Student: The target is a nuclease from Actinomycetota, possibly a single domain of it. Our minibinder sits against a site made of strands and loops, rich in arginine.

The target sequence is: MSDGDTLRLRDGRRVRLLQIDAPELHGDCFGKAALTALRRLTPAGTRVTLVADRRLDRSDSYGRLLRYVFVGGRNVNVELVRRGAASPYFFRGRRGRHAIDLLRAAREARGARRGYWGACPRADLDPAAGSITGRA

The starting binder is: PPPESDAEADARDDRAERELIAALRELERSGLDTDEAQREVVSGIKRLGSRLVEGVYTLESERDAAARARQ

Structure prediction before any mutation:
Amino acid sequence: MSDGDTLRLRDGRRVRLLQIDAPELHGDCFGKAALTALRRLTPAGTRVTLVADRRLDRSDSYGRLLRYVFVGGRNVNVELVRRGAASPYFFRGRRGRHAIDLLRAAREARGARRGYWGACPRADLDPAAGSITGRA
Amino acid sequence: PPPESDAEADARDDRAERELIAALRELERSGLDTDEAQREVVSGIKRLGSRLVEGVYTLESERDAAARARQ
Repeated sequence: MSDGDTLRLRDGRRVRLLQIDAPELHGDCFGKAALTALRRLTPAGTRVTLVADRRLDRSDSYGRLLRYVFVGGRNVNVELVRRGAASPYFFRGRRGRHAIDLLRAAREARGARRGYWGACPRADLDPAAGSITGRA
Repeated sequence: PPPESDAEADARDDRAERELIAALRELERSGLDTDEAQREVVSGIKRLGSRLVEGVYTLESERDAAARARQ
């Protein structure tokens, strides 16, 4: 289970960032670094705004809220991908309102060798699979 | 009247999100970014008819996490 794409609210609920997947914290290349990237964008105690997508599920089978997460005016879902800390993940082929933004951010990160695109030789872009970074 | 199309709903949601982003950026720039100011922004966005913007939440702090771990 990855920690680089899940946040916990003060009220105890968990938020899974919509349509991205981070490498697994243990065992995947860049797993711990992806968690660090998430924490830098969303420091503990930070105020966030949650935005659902009417085309996608609002919660998963684990009871996590499925949301785009904004800190100020920054879309954290897209920014993690732009930094090479997560990849677009279109679960069951479904695409939400930010699918194009996510794909563009991924291509940008890969082209600039950001994050795991620079650190993980086996990294690959496949939105059907989520993050592909190889073993740590 | 005919039901709202997917394209119309998407346009409304996109507009609401753009307005949210712009308002939150202005709060940051102005130095007036309080819990109440953010909640007022979200209330205004909800009055535009979008049901997707859900409110202002605070992420668990280190203090909150330590308290949870003691349970």

Tutor: Bear in mind that every structure and outcome here is computed, not measured. Each mutant is compared with the parent, the best binder up to that point.

Student: Binder Glu60, in a loop, rests against target Arg8 and makes backbone hydrogen bonds with Arg8 and Gly45. How would E60Y change engagement?

Tutor: Predicted engagement is about unchanged. Tyrosine keeps both kinds of contact with target Arg8 but loses the Gly45 bond, which appears dispensable here.

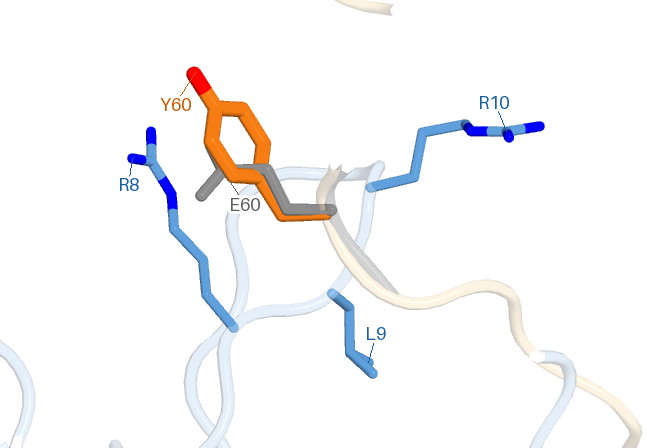
E60Y with the old side chain in gray, the new one in orange, and target Arg8, Leu9 and Arg10 in blue. Each close-up shows one of several predicted models, with close polar atoms joined by dashes; some don't hold up in repeat predictions, and the text doesn't count them.

Student: I only have budget for mutants that improve binding. Does E60T, at that same position, qualify?

Tutor: It doesn't; predicted binding is flat. Threonine keeps the backbone bond to target Arg8 and touches Arg8, Leu9 and Arg10. That bond needs no particular side chain, which may explain the tolerance.

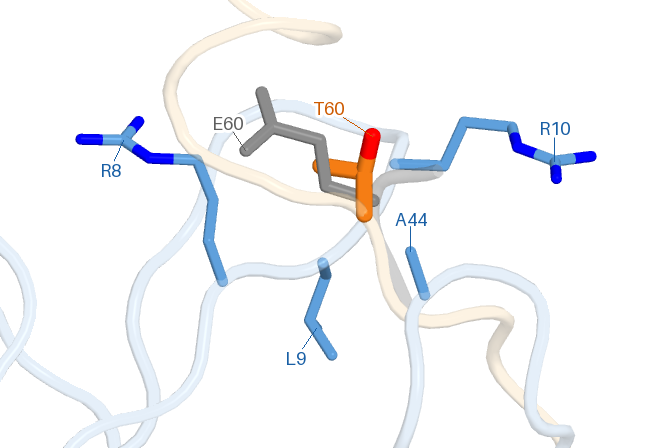
E60T beside target Arg8, Leu9, Arg10 and Ala44.

Student: Thr58, in the binder's strand, touches target Arg10 and Gly45, with a backbone bond to Arg10. If T58A were made, would binding suffer?

Tutor: No, it is expected to hold steady. Alanine loses touch with target Gly45 but preserves the Arg10 contacts, so threonine's hydroxyl and methyl groups probably add little.

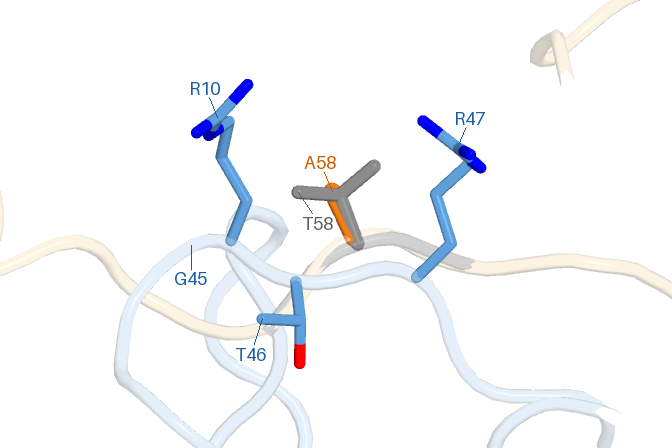
T58A with target Arg10, Gly45, Thr46 and Arg47.

Student: Asp6, in the binder's first helix, lies against target Arg54, making a salt bridge and a backbone hydrogen bond. Weaker or stronger with D6Y?

Tutor: Neither, as modelled. Tyrosine only grazes target Arg54, and binder Asp10 loses its bridge to that arginine too. Binder Asp13 forms one instead, perhaps compensating.

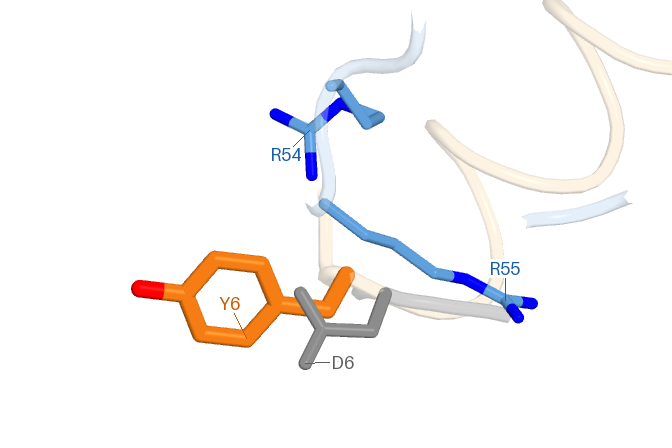
D6Y near target Arg54 and Arg55.

Student: Binder Leu24, in the first helix, touches target Gly72. Binder Glu60 and, in the third helix, Arg68 both meet target Arg8. After L24D/E60W/R68E, is binding more or less avid?

Tutor: Less avid, the predictions suggest. Asp24 still touches target Gly72 and Trp60 holds target Arg8, which Glu68 hardly reaches. Removing a like-charge pairing thus yields no salt bridge, though no single mutation can be blamed.

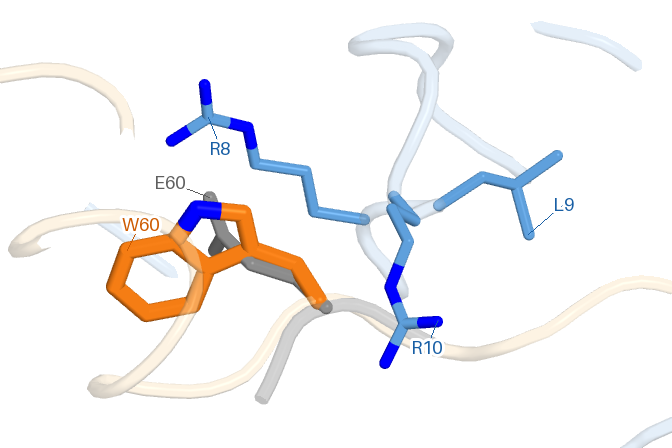
E60W alongside target Arg8, Leu9 and Arg10.

Student: Val56, in the binder's strand, leans on target Arg47. How would V56E change engagement?

Tutor: It weakens predicted engagement. Glutamate still touches target Arg47 but forms no salt bridge. The contacts don't explain the loss; possibly valine, branched close to the backbone, supports the strand better.

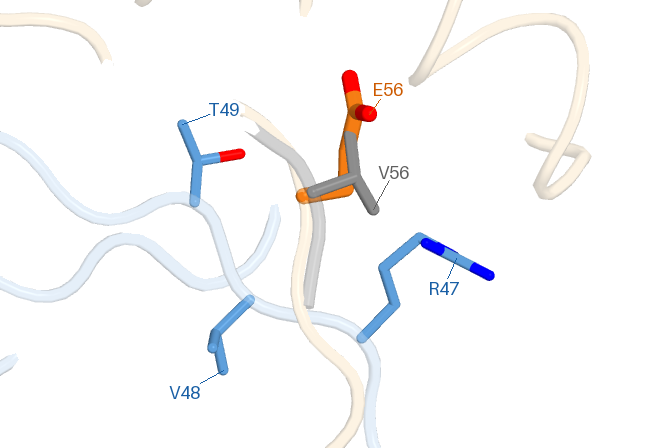
V56E with target Arg47, Val48 and Thr49.

Student: Glu54, in the binder's strand, pairs with the backbone of target Leu50 and bridges to Arg58 and Arg67. Binder Glu60 meets target Arg8, and Asp64, in the binder's third helix, bridges to target Arg10. Does E54Q/E60L/D64R qualify for my budget?

Tutor: It doesn't; predicted binding falls sharply, and the binder has no reliable placement. Removing three acids and adding an arginine plausibly suits this positive surface poorly, but the individual effects can't be separated.

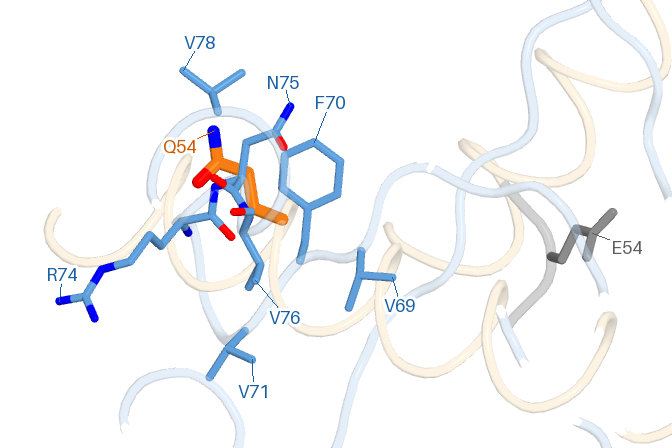
E54Q, overlaid on the parent's pose, with target residues including Phe70, Val71, Arg74 and Asn75.

Student: If E54D were made alone, shortening that acid beside target Arg58 and Arg67, would binding suffer?

Tutor: No, predicted binding actually improves. Aspartate retains the salt bridges and the backbone bond, and now also nestles against target Leu50. Elsewhere, binder Asp13 gains a bridge to target Arg54, though that also appears in neutral mutants. The shorter acid may simply fit more snugly. This mutant becomes the parent.

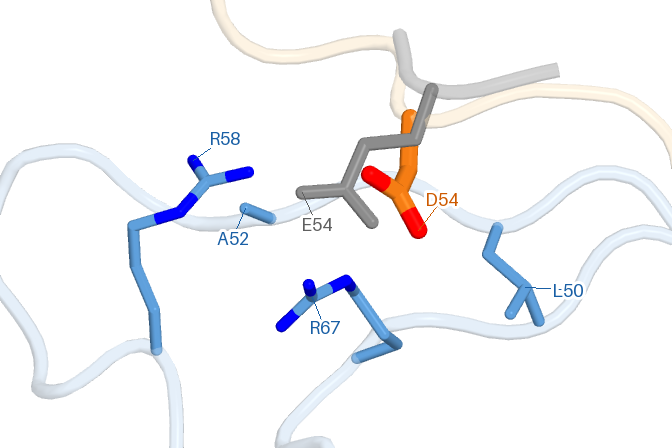
E54D among target Leu50, Ala52, Arg58 and Arg67.

Student: Binder Glu17, in the first helix, touches target Phe70, bridges to Arg97 and hydrogen-bonds to His98. The binder's strand residue Tyr57 covers target Leu9 and Leu50 and pairs with Val48, while its third-helix Glu62 skims target Ala44. Weaker or stronger with E17D/Y57M/E62F?

Tutor: Much weaker, by prediction. Asp17 keeps only target Arg97, whereas Met57 and Phe62 retain their predecessors' contacts. Binder Asp54 also loses target Arg58. Shorter reach at 17 or the missing ring at 57 could be responsible.

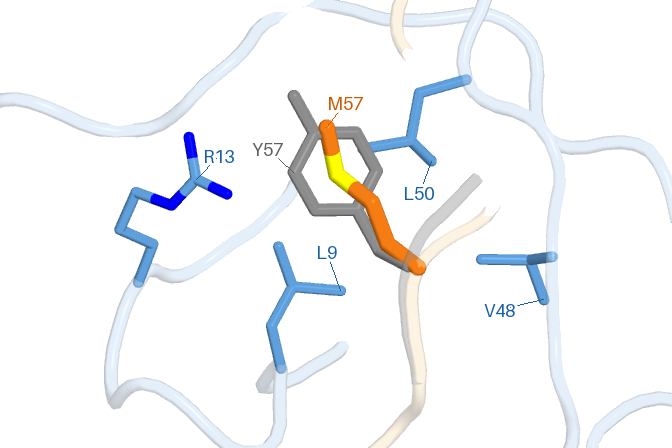
Y57M against target Leu9, Arg13, Val48 and Leu50.

Student: Asp35, in the binder's second helix, bridges to target Arg47. Binder Asp54 bridges to target Arg58 and Arg67, and binder Glu60 meets target Arg8. After D35N/D54N/E60K, is binding more or less avid?

Tutor: Far less avid in the prediction, with no trustworthy arrangement of the complex. Again three acids go and a positive charge arrives, suggesting that charge complementarity matters.

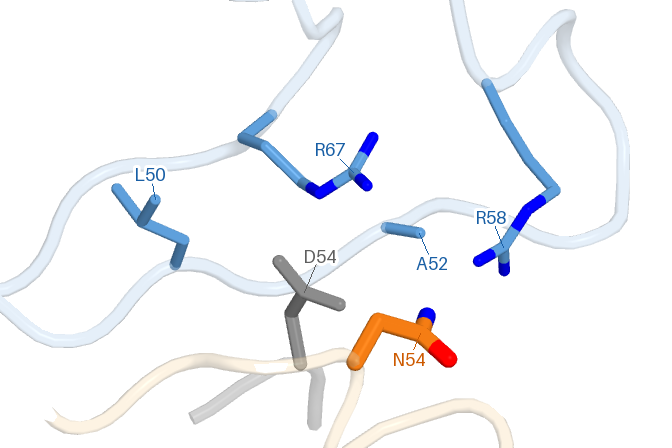
D54N with target Leu50, Ala52, Arg58 and Arg67.

Student: How would D35N alone, at that bridge to target Arg47, change engagement?

Tutor: It leaves computed engagement about the same. Asparagine stays against target Arg47 without the salt bridge. The previous loss therefore probably involves the other mutations, or the combination.

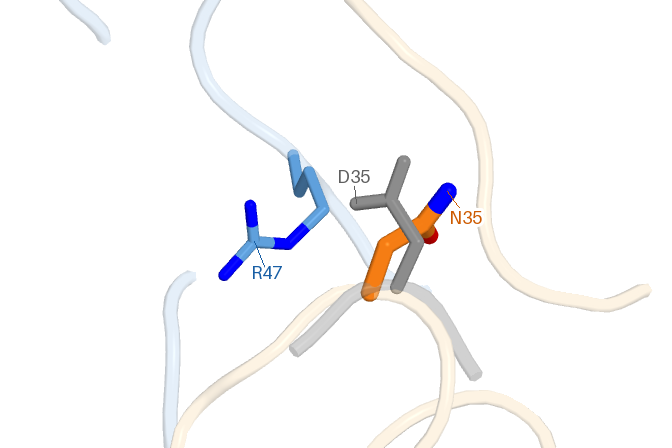
D35N next to target Arg47.

Student: In the binder's first helix, Ala9 touches target Arg54, and Ile21 touches target Phe70 and Gly73. Binder Leu52, in a loop, contacts target Val51 and Arg97 and bonds to the backbone of Ala52. Is A9L/I21V/L52S worth my budget?

Tutor: It is; predicted binding goes up. Leu9 and Val21 keep the same partners, while Ser52 keeps just the backbone bond. Binder Glu60 gains a bridge to target Arg8, but binder Asp13 and Asp54 lose theirs to target Arg54 and Arg58, respectively. These contacts offer no clear explanation, and no mutation earns sole credit. All three join E54D in the new parent.

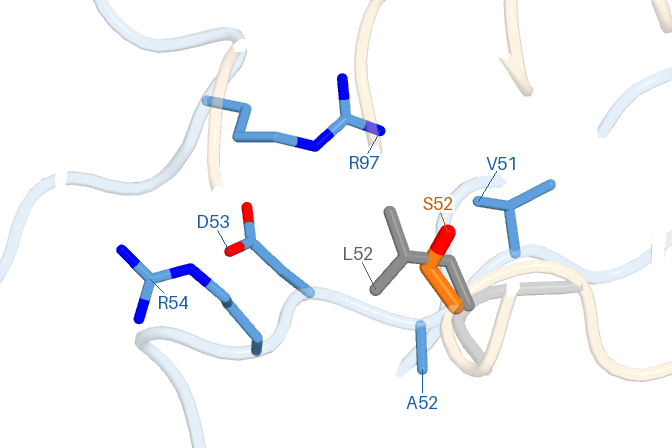
L52S near target Val51, Ala52, Asp53, Arg54 and Arg97.

Student: Leu59, in the binder's strand, sits among target Leu7, Thr42, Thr46 and Val48, with backbone bonds to Gly45 and Thr46. Binder Asp54 bridges to target Arg67, and first-helix Glu28 brushes target Gly72 and Gly73. Would binding suffer with E28K/D54E/L59Y?

Tutor: Yes, it is predicted to suffer, and the binder shifts. Tyr59 moves to target Arg8, Leu9 and Arg10. Glu54 bridges to target Arg13 but approaches the like-charged Asp11, while binder Lys28 remains peripheral. Tyrosine may be too bulky for leucine's niche, though reversing the helpful E54D could also contribute.

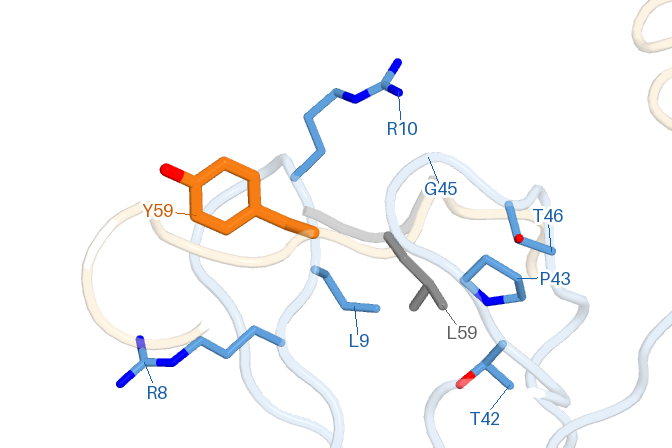
L59Y with target residues including Arg8, Leu9, Arg10 and Thr42.

Student: Binder Leu20, in the first helix, touches target Thr49. Binder Glu28 skims target Gly72 and Gly73, and binder Asp64 bridges to target Arg10. Weaker or stronger with L20F/E28Q/D64A?

Tutor: Weaker, as computed. Phe20 spreads across target Thr49, Val51 and Phe70, and Gln28 stays marginal. However, Ala64 has no lasting contact, and binder Val56 loses target Arg47. Those losses, or the reduced negative charge, may outweigh the ring's broader contact.

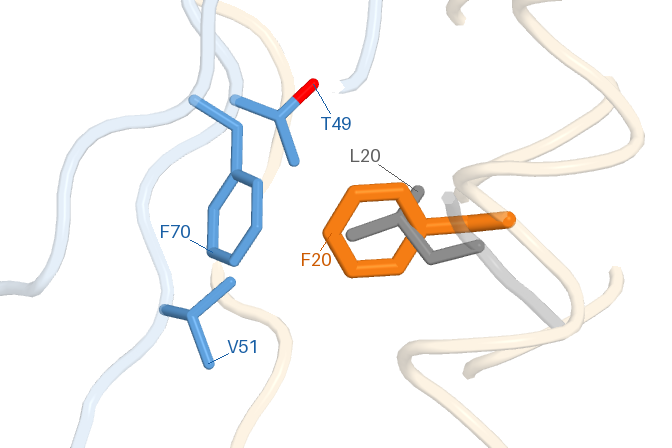
L20F facing target Thr49, Val51 and Phe70.

Student: Asp35 and Gln38, in the binder's second helix, meet target Arg47, and binder Leu59 fills its niche by target Leu7 and Val48. After D35V/Q38D/L59R, is binding more or less avid?

Tutor: Much less avid, according to the predictions, with no dependable pose to read contacts from. Putting a charge into leucine's largely nonpolar niche is a plausible cause, but it isn't isolated.

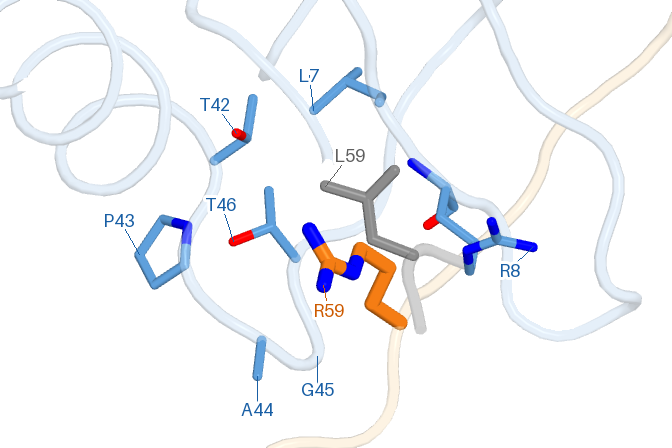
L59R with target residues including Leu7, Arg8, Thr42 and Thr46.

Student: Take binder Gln38 by target Arg47, binder Asp54 by target Leu50 and Arg67, and Leu59 in that same niche. How would Q38F/D54E/L59Y change engagement?

Tutor: It greatly weakens modelled engagement. Phe38 and Glu54 keep those partners. Tyr59 touches target Leu7, Thr42, Pro43 and Ala44 but no longer Val48. Binder Gly55 and Glu60 lose backbone bonds to target Leu50 and Gly45, respectively, so the larger side chains may together strain the strand pairing.

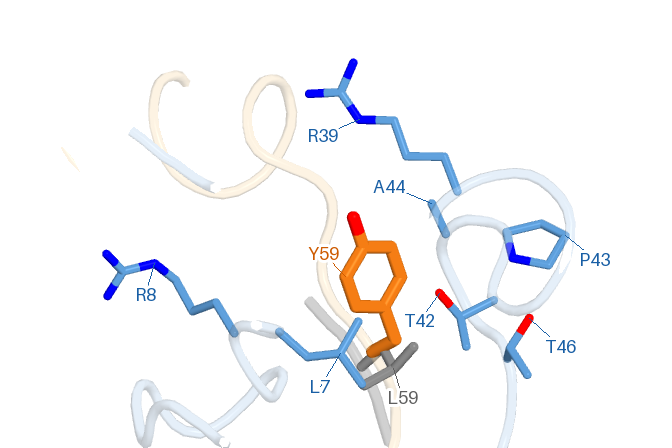
L59Y amid target residues including Leu7, Thr42, Pro43 and Ala44.

Student: Ser43, in the binder's second helix, has no persistent target contact. Does S43R qualify for my budget?

Tutor: It doesn't; expected binding is flat. Arginine finds no steady partner either, so an added positive charge seems tolerable away from the interface.

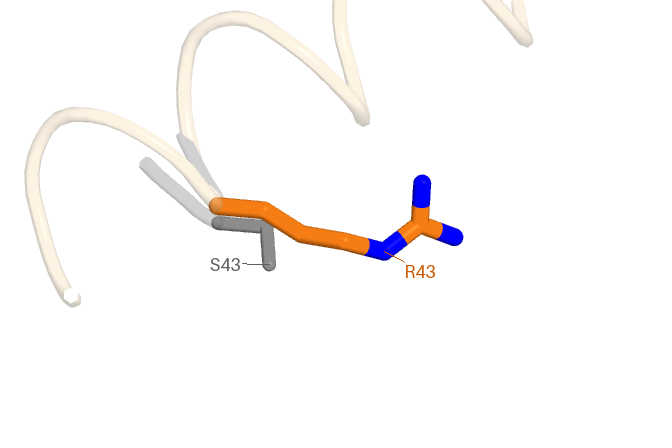
S43R, with no target residue near enough to draw.

Student: Asp10, in the binder's first helix, bridges to target Arg54 and Arg55. If D10E were made, would binding suffer?

Tutor: No, it holds steady in the prediction. Glutamate keeps those bridges, although binder Asp6 loses its backbone bond to target Arg54. These flexible loop arginines probably accommodate either length of acid.

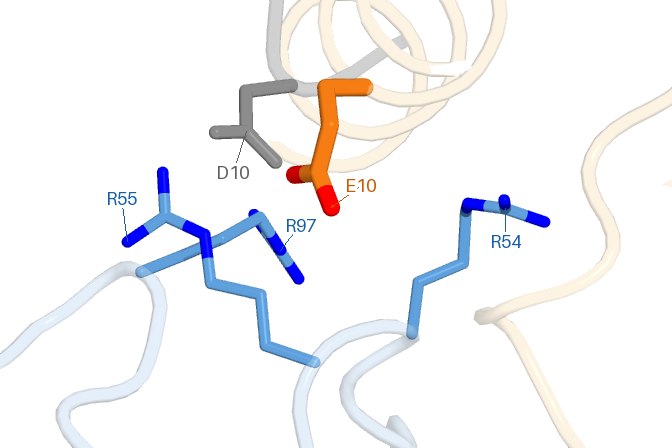
D10E near target Arg54, Arg55 and Arg97.

Student: Binder Asp6 bridges to target Arg54, binder Val21 touches target Phe70 and Gly73, and binder Val56 leans on target Arg47. Weaker or stronger with D6Y/V21E/V56T?

Tutor: Weaker, by prediction. Tyr6 makes no stable contact, Glu21 keeps only target Phe70, and Thr56 retains target Arg47 while adding a hydrogen bond to Thr49. Since D6Y alone is neutral in an earlier parent, suspicion falls on the polar replacements for the valines, without settling which matters.

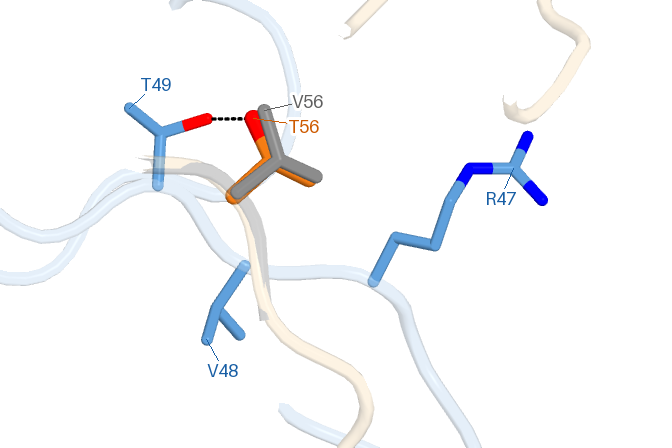
V56T beside target Arg47, Val48 and Thr49.

Student: Which design comes out best overall?

Tutor: The one carrying A9L/I21V/L52S/E54D. It is predicted to bind far better than the start, with a confidently modelled interface.

Its sequence is: PPPESDAELDARDDRAERELVAALRELERSGLDTDEAQREVVSGIKRLGSRSVDGVYTLESERDAAARARQ

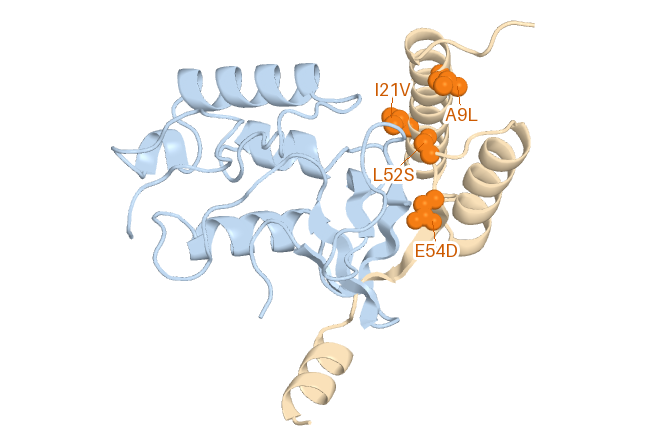
The whole final complex, with the target pale blue, the binder pale orange, and side chains that differ from the start as orange spheres.

Student: So what does this target want from a binder?

Tutor: The predictions favor a binder strand, positions 54 to 59, that hydrogen-bonds to the target's backbone between Gly45 and Leu50. Along it, they favor a short acid at 54 facing target Arg67, valine over glutamate at 56, and leucine at 59 beside target Leu7 and Val48. Binder Tyr57 also seems worth keeping, although the evidence at 57 and 59 comes only from combined mutations.

Around the strand, they favor acids facing the target's arginines, including binder Glu17, which reaches target Phe70, Arg97 and His98. The best design also has aliphatic side chains at binder 20, 21 and 24, and its Leu9, Val21 and Ser52 are favored as a set. Binder positions 6, 10, 35, 43, 58 and 60 tolerate the single substitutions considered.

The predictions disfavor stripping several interface acids while adding positive charge, and combinations that put tyrosine or arginine at 59 or an acid at 21 or 24. Even against so positive a surface, negative charge appears to help only where it is well placed.